# Designing a minibinder for a Serendipita PITH domain-containing protein

The target is a PITH domain-containing protein from Serendipita.

Target sequence: MSDHHGHGCHDEHRDGHSHSHETPLEDIPRETLWGIVDHQNVLAFNVTAQNNIIKPWEERNDETIFLESDADDQMMIRIPFTDASAKLLSILIKAGPGEQTPARVQLFVNEDSMDFDDVAGKQPAQEVEIPQSRDVCEFQLKPTKFASVRTLTVFVPEAQGAESCRLYYIGFTGSFVKISNQPIIAVYEASPRLADHKVTGIHEQLAKQQF

Starting binder: PRRYRFNLPPNAPVLTARFARSRRGRLTLLGATQRAAPGAPPRDRLYRPFRSPSGRLVYELTIRRRSSGEVEIEAPPDRLRVTFDDGTTETFRL

Here is the predicted structure of the unmutated complex.
Amino acid sequence: MSDHHGHGCHDEHRDGHSHSHETPLEDIPRETLWGIVDHQNVLAFNVTAQNNIIKPWEERNDETIFLESDADDQMMIRIPFTDASAKLLSILIKAGPGEQTPARVQLFVNEDSMDFDDVAGKQPAQEVEIPQSRDVCEFQLKPTKFASVRTLTVFVPEAQGAESCRLYYIGFTGSFVKISNQPIIAVYEASPRLADHKVTGIHEQLAKQQF
Amino acid sequence: PRRYRFNLPPNAPVLTARFARSRRGRLTLLGATQRAAPGAPPRDRLYRPFRSPSGRLVYELTIRRRSSGEVEIEAPPDRLRVTFDDGTTETFRL
């Protein structure tokens, strides 16, 4: 049996019981690791378009920006962190709709190169089952496996029945330690339209998150 | 996915990119690996189609850094087109 269960959103949070009814919540601020993600070098594989779904928490419900798988229902996303080693406590995922929801997601840590053939031969650091939900779901991560993450690979091995899978949002909670200016091993310079603000925005947010 | 830009630094001068045909006939990027080329680097470029374990036809392109390291790959339905920063273009028909 798997050690983690993707039963419903917010099962890990006592505060997640706050409102099971569909009362519209104000945008409640949440500290995520958005600011330390190397957005310019995020790369998705087997997708119809290179959209950046690592959004600020406030944009988590923007369904106009999404990733959808292209050739089949598998997808892989390589997420590097800039100038930091992240301690990931949880991953936040919004996916779907319906059968386009991943059945599960496998997470790989600090792999310098991966493609779909590589994942078949590797043991993930963690696998989480994804419920069909219209909300962002939070999945707690094994502390020893995600203590020092420079690059996270998110792999969707299959959808829940549709011919493609779709992801709207990925976010992370946790902390980080700034590291020396070492290059990311698997450098990939895709040209999404989101690549700017590399100096002032991201680094200043990282410094504030430390404090 | 129409165009993909890569920066091949001197310490990782070899790019291997893999594409497959989607249900709608487009080429989609399945993988991209940049690596050092110790010992026996490939020729300047190498194009190799093959069948993956799942039976999908994969179009693999391996490219070696030329000068500044900037490389652009376009993937129209019937070809892979590589453009280097010196303006040189190579085309591989699928």

All structures and binding changes here are computational predictions, not laboratory measurements.

## R23I/R56G

Problem: What happens when the binder trades a loop arginine for isoleucine and a strand arginine for glycine?

Solution: The candidate underperforms the starting design in silico, with no reliable pose. R23 originally pairs with target E163 and hydrogen-bonds to the backbone of D70, A71 and E163, while R56 pairs with target D72. Neither replacement can form a salt bridge, so either loss could matter.

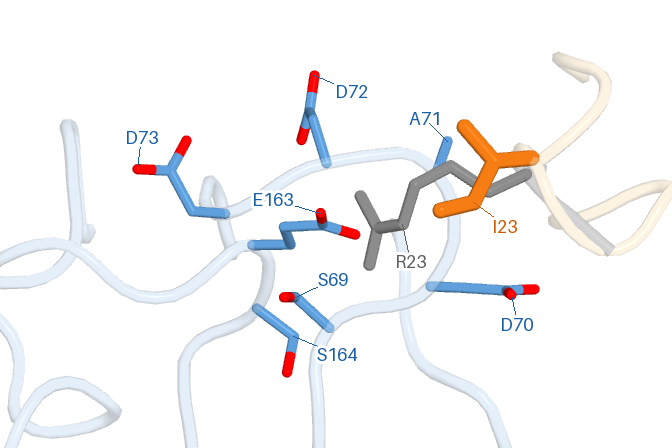
R23I overlaid on the earlier pose near target D70, A71 and E163, with the old side chain gray, the new one orange and target residues blue. These views use one predicted model apiece and draw its polar contacts as dashes; the text goes by what most predictions agree on, which may be fewer bonds.

## R21V

Problem: How does valine fare in place of arginine in the binder's second strand?

Solution: It ranks worse, and the placement becomes uncertain. R21 only grazes target A71, so its contacts do not explain the decline.

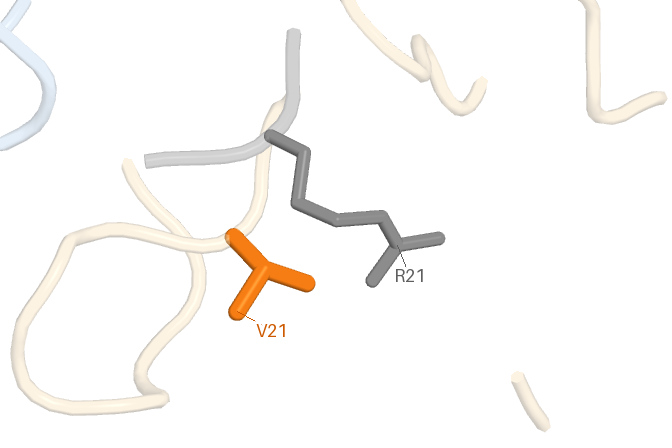
R21V, with no target residue near enough to draw.

## L29Q/R56Q

Problem: Does the binder benefit from glutamines in its third and fifth strands?

Solution: This pair underperforms in silico and yields no dependable pose. Binder L29 rests against target L43 and F45, its backbone hydrogen-bonded to that of N46. Polar glutamine probably suits this hydrophobic patch poorly, but the R56 salt bridge to target D72 is sacrificed too.

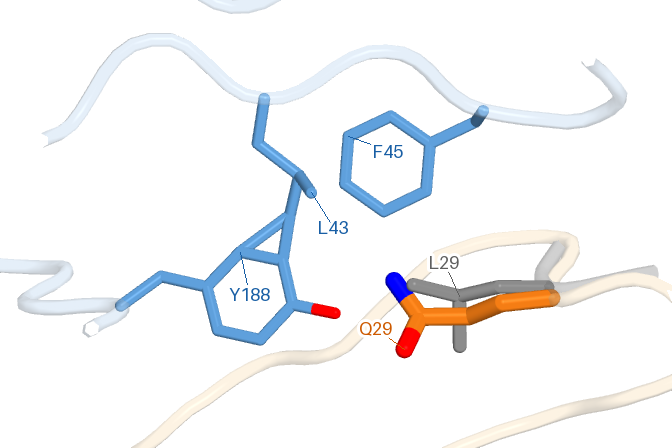
L29Q overlaid on the earlier pose beside target L43 and F45.

## R18G/R56F

Problem: What follows when glycine and phenylalanine replace two of the binder's strand arginines?

Solution: The candidate ranks worse and cannot be placed with confidence. In the incumbent, still the starting design, R18 pairs with target D115 and D117, and R56 with D72. Both substitutions plausibly leave acidic groups without a partner.

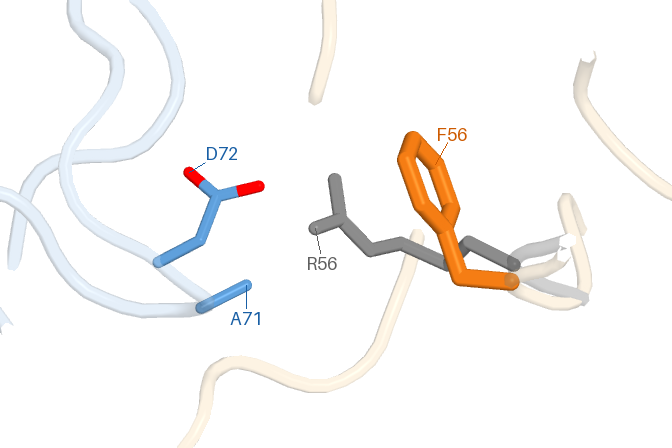
R56F overlaid on the earlier pose near target A71 and D72.

## L30M/E70W

Problem: What do methionine in the binder's third strand and tryptophan in its sixth achieve?

Solution: Together they outperform the incumbent in silico and are carried forward. L30 contacts target F116, whereas flexible M30 also reaches N46. Binder position 70 has no consistent contact either way. As the pose shifts, binder P53 settles against target D117 and binder S22 loses its hydrogen bond to target D70. The wider packing may help, though neither substitution is tested alone.

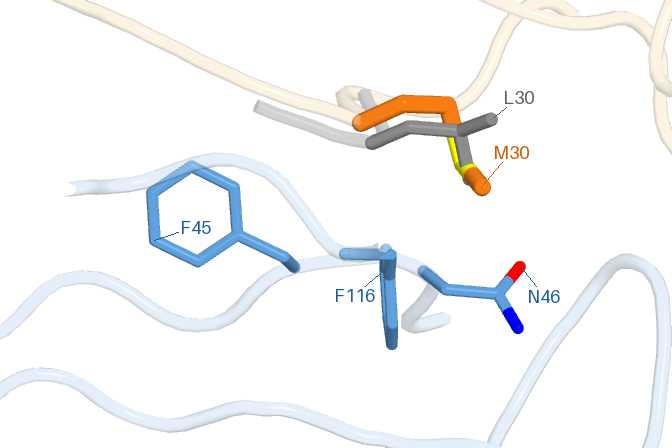
L30M beside target F45, N46 and F116.

## R5K/S52D

Problem: How does the binder respond to lysine in its first strand and aspartate in its fourth?

Solution: It ranks far worse, without a trustworthy pose. Binder R5 has no regular target partner, but S52 hydrogen-bonds to target D117. Aspartate would bring like charges together, making S52D the likelier cause.

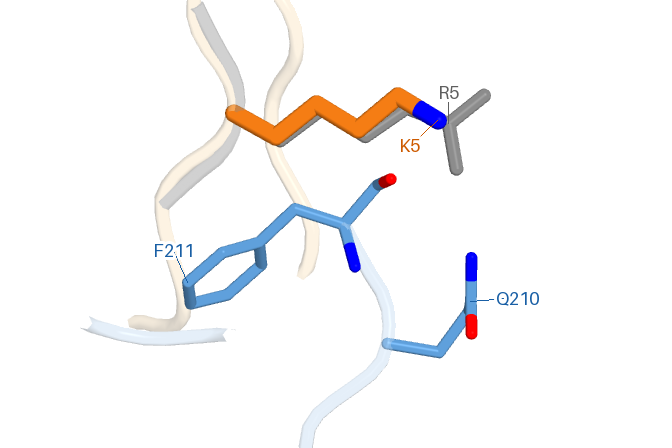
R5K overlaid on the earlier pose near target Q210 and F211.

## R18K

Problem: Does swapping one positive side chain for another in the binder's second strand matter?

Solution: Lysine ranks better, making this candidate the incumbent. R18 by now pairs only with target D115, while K18 engages both D115 and D117, perhaps because its compact charged tip fits them better.

The pose also moves. Binder T28 gains a hydrogen bond to target D70, and binder A32 a backbone hydrogen bond to target R78. Binder R2 releases the target backbone at V47 and T48, and binder L29 leaves target L43.

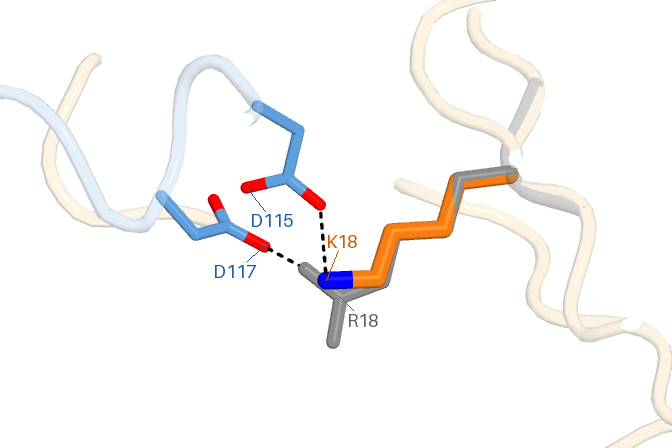
R18K near target D115 and D117, with the old binder overlaid on the new pose.

## R64P

Problem: What does proline do to the binder's fifth strand?

Solution: The candidate ranks about level with the incumbent and is not kept. Neither residue contacts the target consistently, which may explain the tolerance despite a shifted pose.

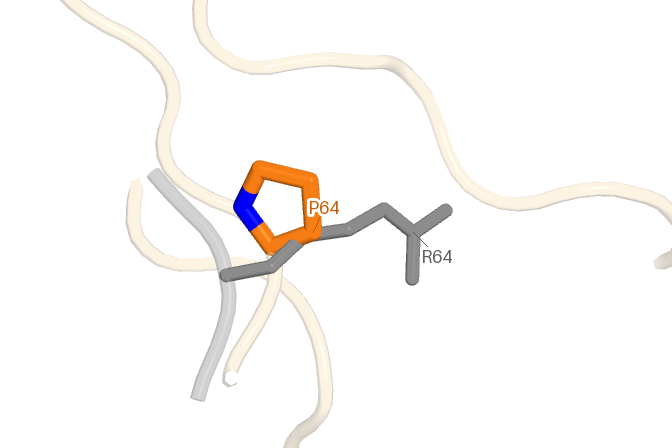
R64P, with the old binder overlaid on the new pose and no target residue within drawing range.

## R23E

Problem: What is the effect of reversing a charge in a binder loop?

Solution: The reversal underperforms by a wide margin in silico. R23 forms a salt bridge with target E163, whereas E23 sets a negative charge beside it, probably causing repulsion. The shifted pose restores the R2 and L29 contacts lost with R18K, but gives up the T28 and A32 hydrogen bonds gained then.

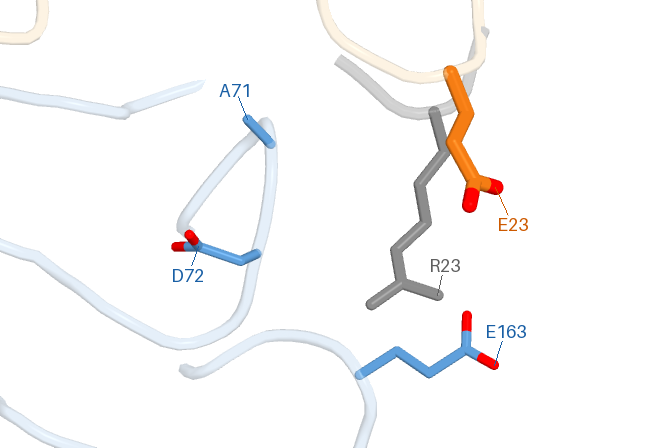
R23E near target A71, D72 and E163.

## M30Q/R56N

Problem: How do amide side chains fare at these two binder strand positions?

Solution: They rank far worse, and the binder adopts a different pose. Q30 keeps methionine's packing against target N46 and F116 and adds a hydrogen bond to N46. N56 merely hydrogen-bonds to target D72, where R56 offers a salt bridge plus a hydrogen bond to Q74. Lost charge pairing or added polarity beside F116 could be responsible.

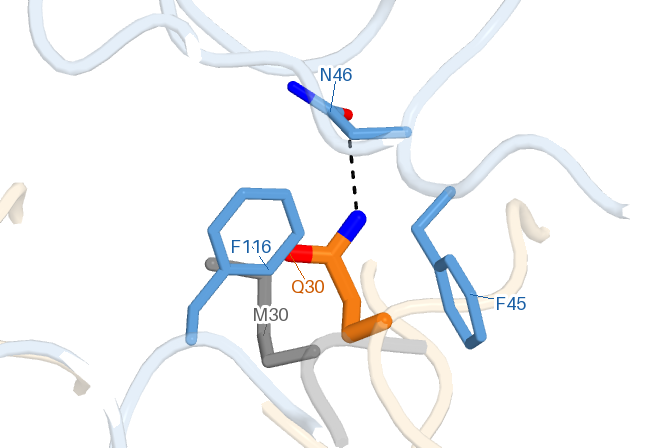
M30Q beside target F45, N46 and F116.

## T28V

Problem: What changes when a methyl replaces a hydroxyl in the binder's third strand?

Solution: The candidate ranks far worse. Valine lies against target N46 and D70 but cannot make threonine's hydrogen bond to D70. The pose shifts, breaking the salt bridges from binder R2 to target D70 and binder R23 to target E163, along with binder R56's hydrogen bond to target Q74. The hydroxyl appears to help position the wider interface.

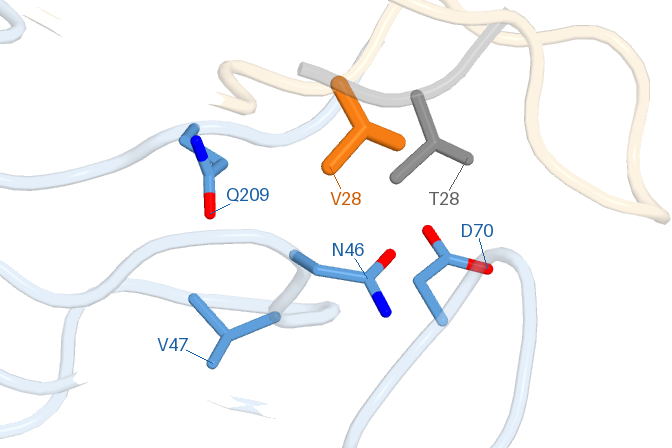
T28V among target N46, V47 and D70.

## L29W/M30I

Problem: How do different hydrophobic shapes perform at neighboring positions in the binder's third strand?

Solution: They underperform heavily in silico, leaving the pose unresolved. The incumbent's L29 meets target F45 and pairs with the N46 backbone, while M30 lies against N46 and F116. Bulky tryptophan or branched isoleucine may disrupt this fit.

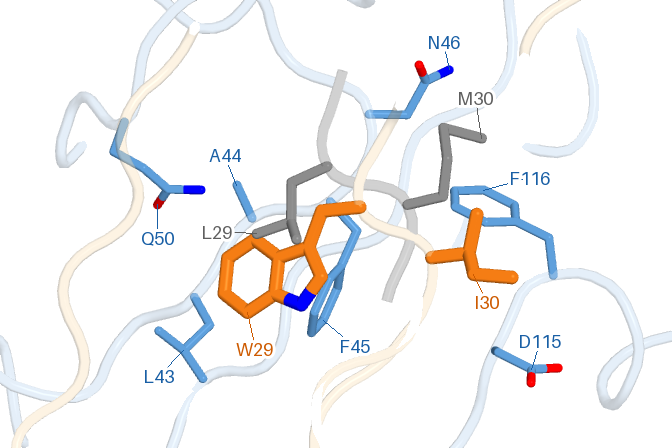
L29W/M30I near target L43, F45, N46 and F116.

## T28V/G39P

Problem: What happens when valine at binder position 28 is combined with a loop proline?

Solution: This combination also ranks far worse. V28 again contacts target N46 and D70 without the hydrogen bond, and binder position 39 makes no lasting contact before or after. In the shifted pose, binder L29 regains target L43, while binder R56 loses its bond to target Q74. T28V alone could account for the drop.

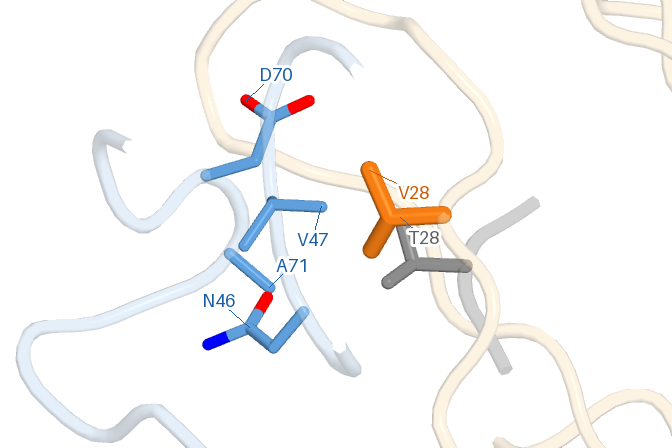
T28V near target N46, V47, D70 and A71.

## R2D/M30R

Problem: How does the binder fare with aspartate near its N-terminus and arginine in its third strand?

Solution: It underperforms in silico, in a different pose. R2 contacts target T48 and pairs with D70, whereas D2 only brushes A49 and Q50. R30 retains packing against target N46 and F116 and adds a hydrogen bond to N46. The missing salt bridge or the charge beside F116 may outweigh that addition.

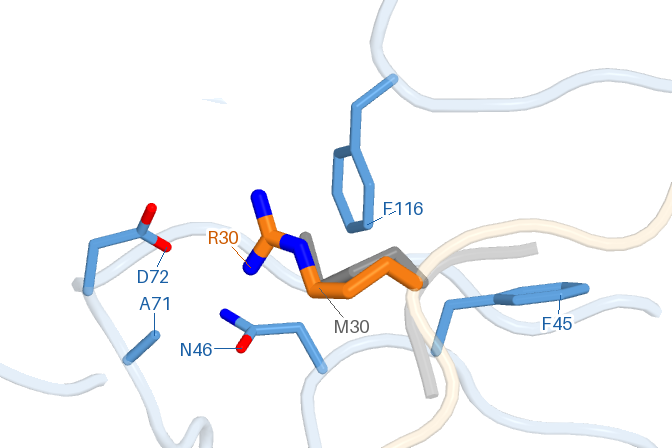
M30R near target F45, N46, D72 and F116.

## L46R/F50Y

Problem: What results from arginine in a binder loop and tyrosine in its fourth strand?

Solution: The pair outperforms the incumbent in silico and replaces it. Binder F50 scarcely reaches target D117, but Y50 presses against it and forms a hydrogen bond. Binder position 46 has no sustained contact either way, and a pose shift lets binder R2 bond to the target's T48 backbone again. Tyrosine's hydroxyl is a plausible explanation, though its effect is not isolated.

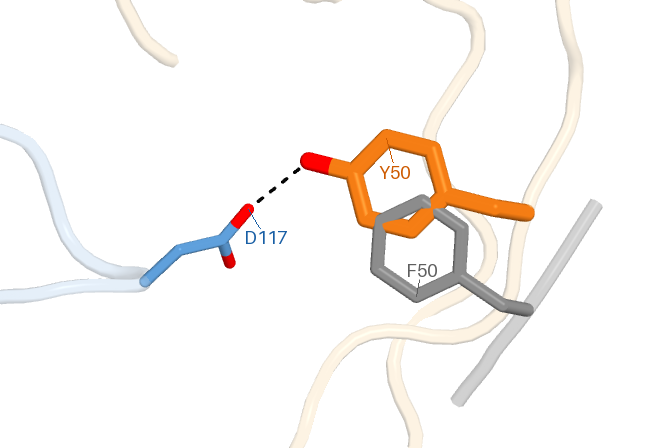
F50Y beside target D117.

## What the predictions favor

The best design carries R18K/L30M/L46R/F50Y/E70W. It ranks far better than the start, with a confidently predicted interface.

Final binder: PRRYRFNLPPNAPVLTAKFARSRRGRLTLMGATQRAAPGAPPRDRRYRPYRSPSGRLVYELTIRRRSSGWVEIEAPPDRLRVTFDDGTTETFRL

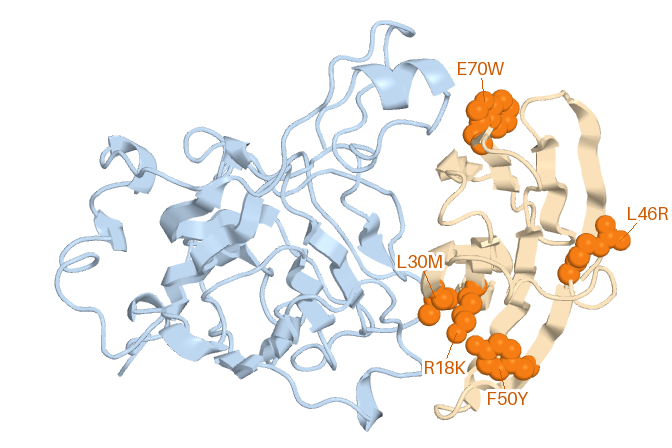
The final complex, with the target pale blue, the binder pale orange and substituted side chains as orange spheres.

The predictions favor a binder whose third strand pairs with the target backbone at N46. Along it, binder T28 supplies a hydroxyl for target D70, L29 covers target L43 and F45, and M30 meets target N46 and F116. Moderately sized hydrophobic residues look preferable at 29 and 30, although every alternative there comes with a second substitution.

Around this strand, the target's acidic groups favor positive partners: binder R2 for D70, K18 for D115 and D117, R23 for E163, and R56 for D72. Binder Y50 adds a hydrogen-bond donor for target D117.

The models argue against removing the T28 hydroxyl, stripping these positive charges, or placing acidic residues at binder positions 23 or 52. They also favor retaining binder R21, despite its minimal contact.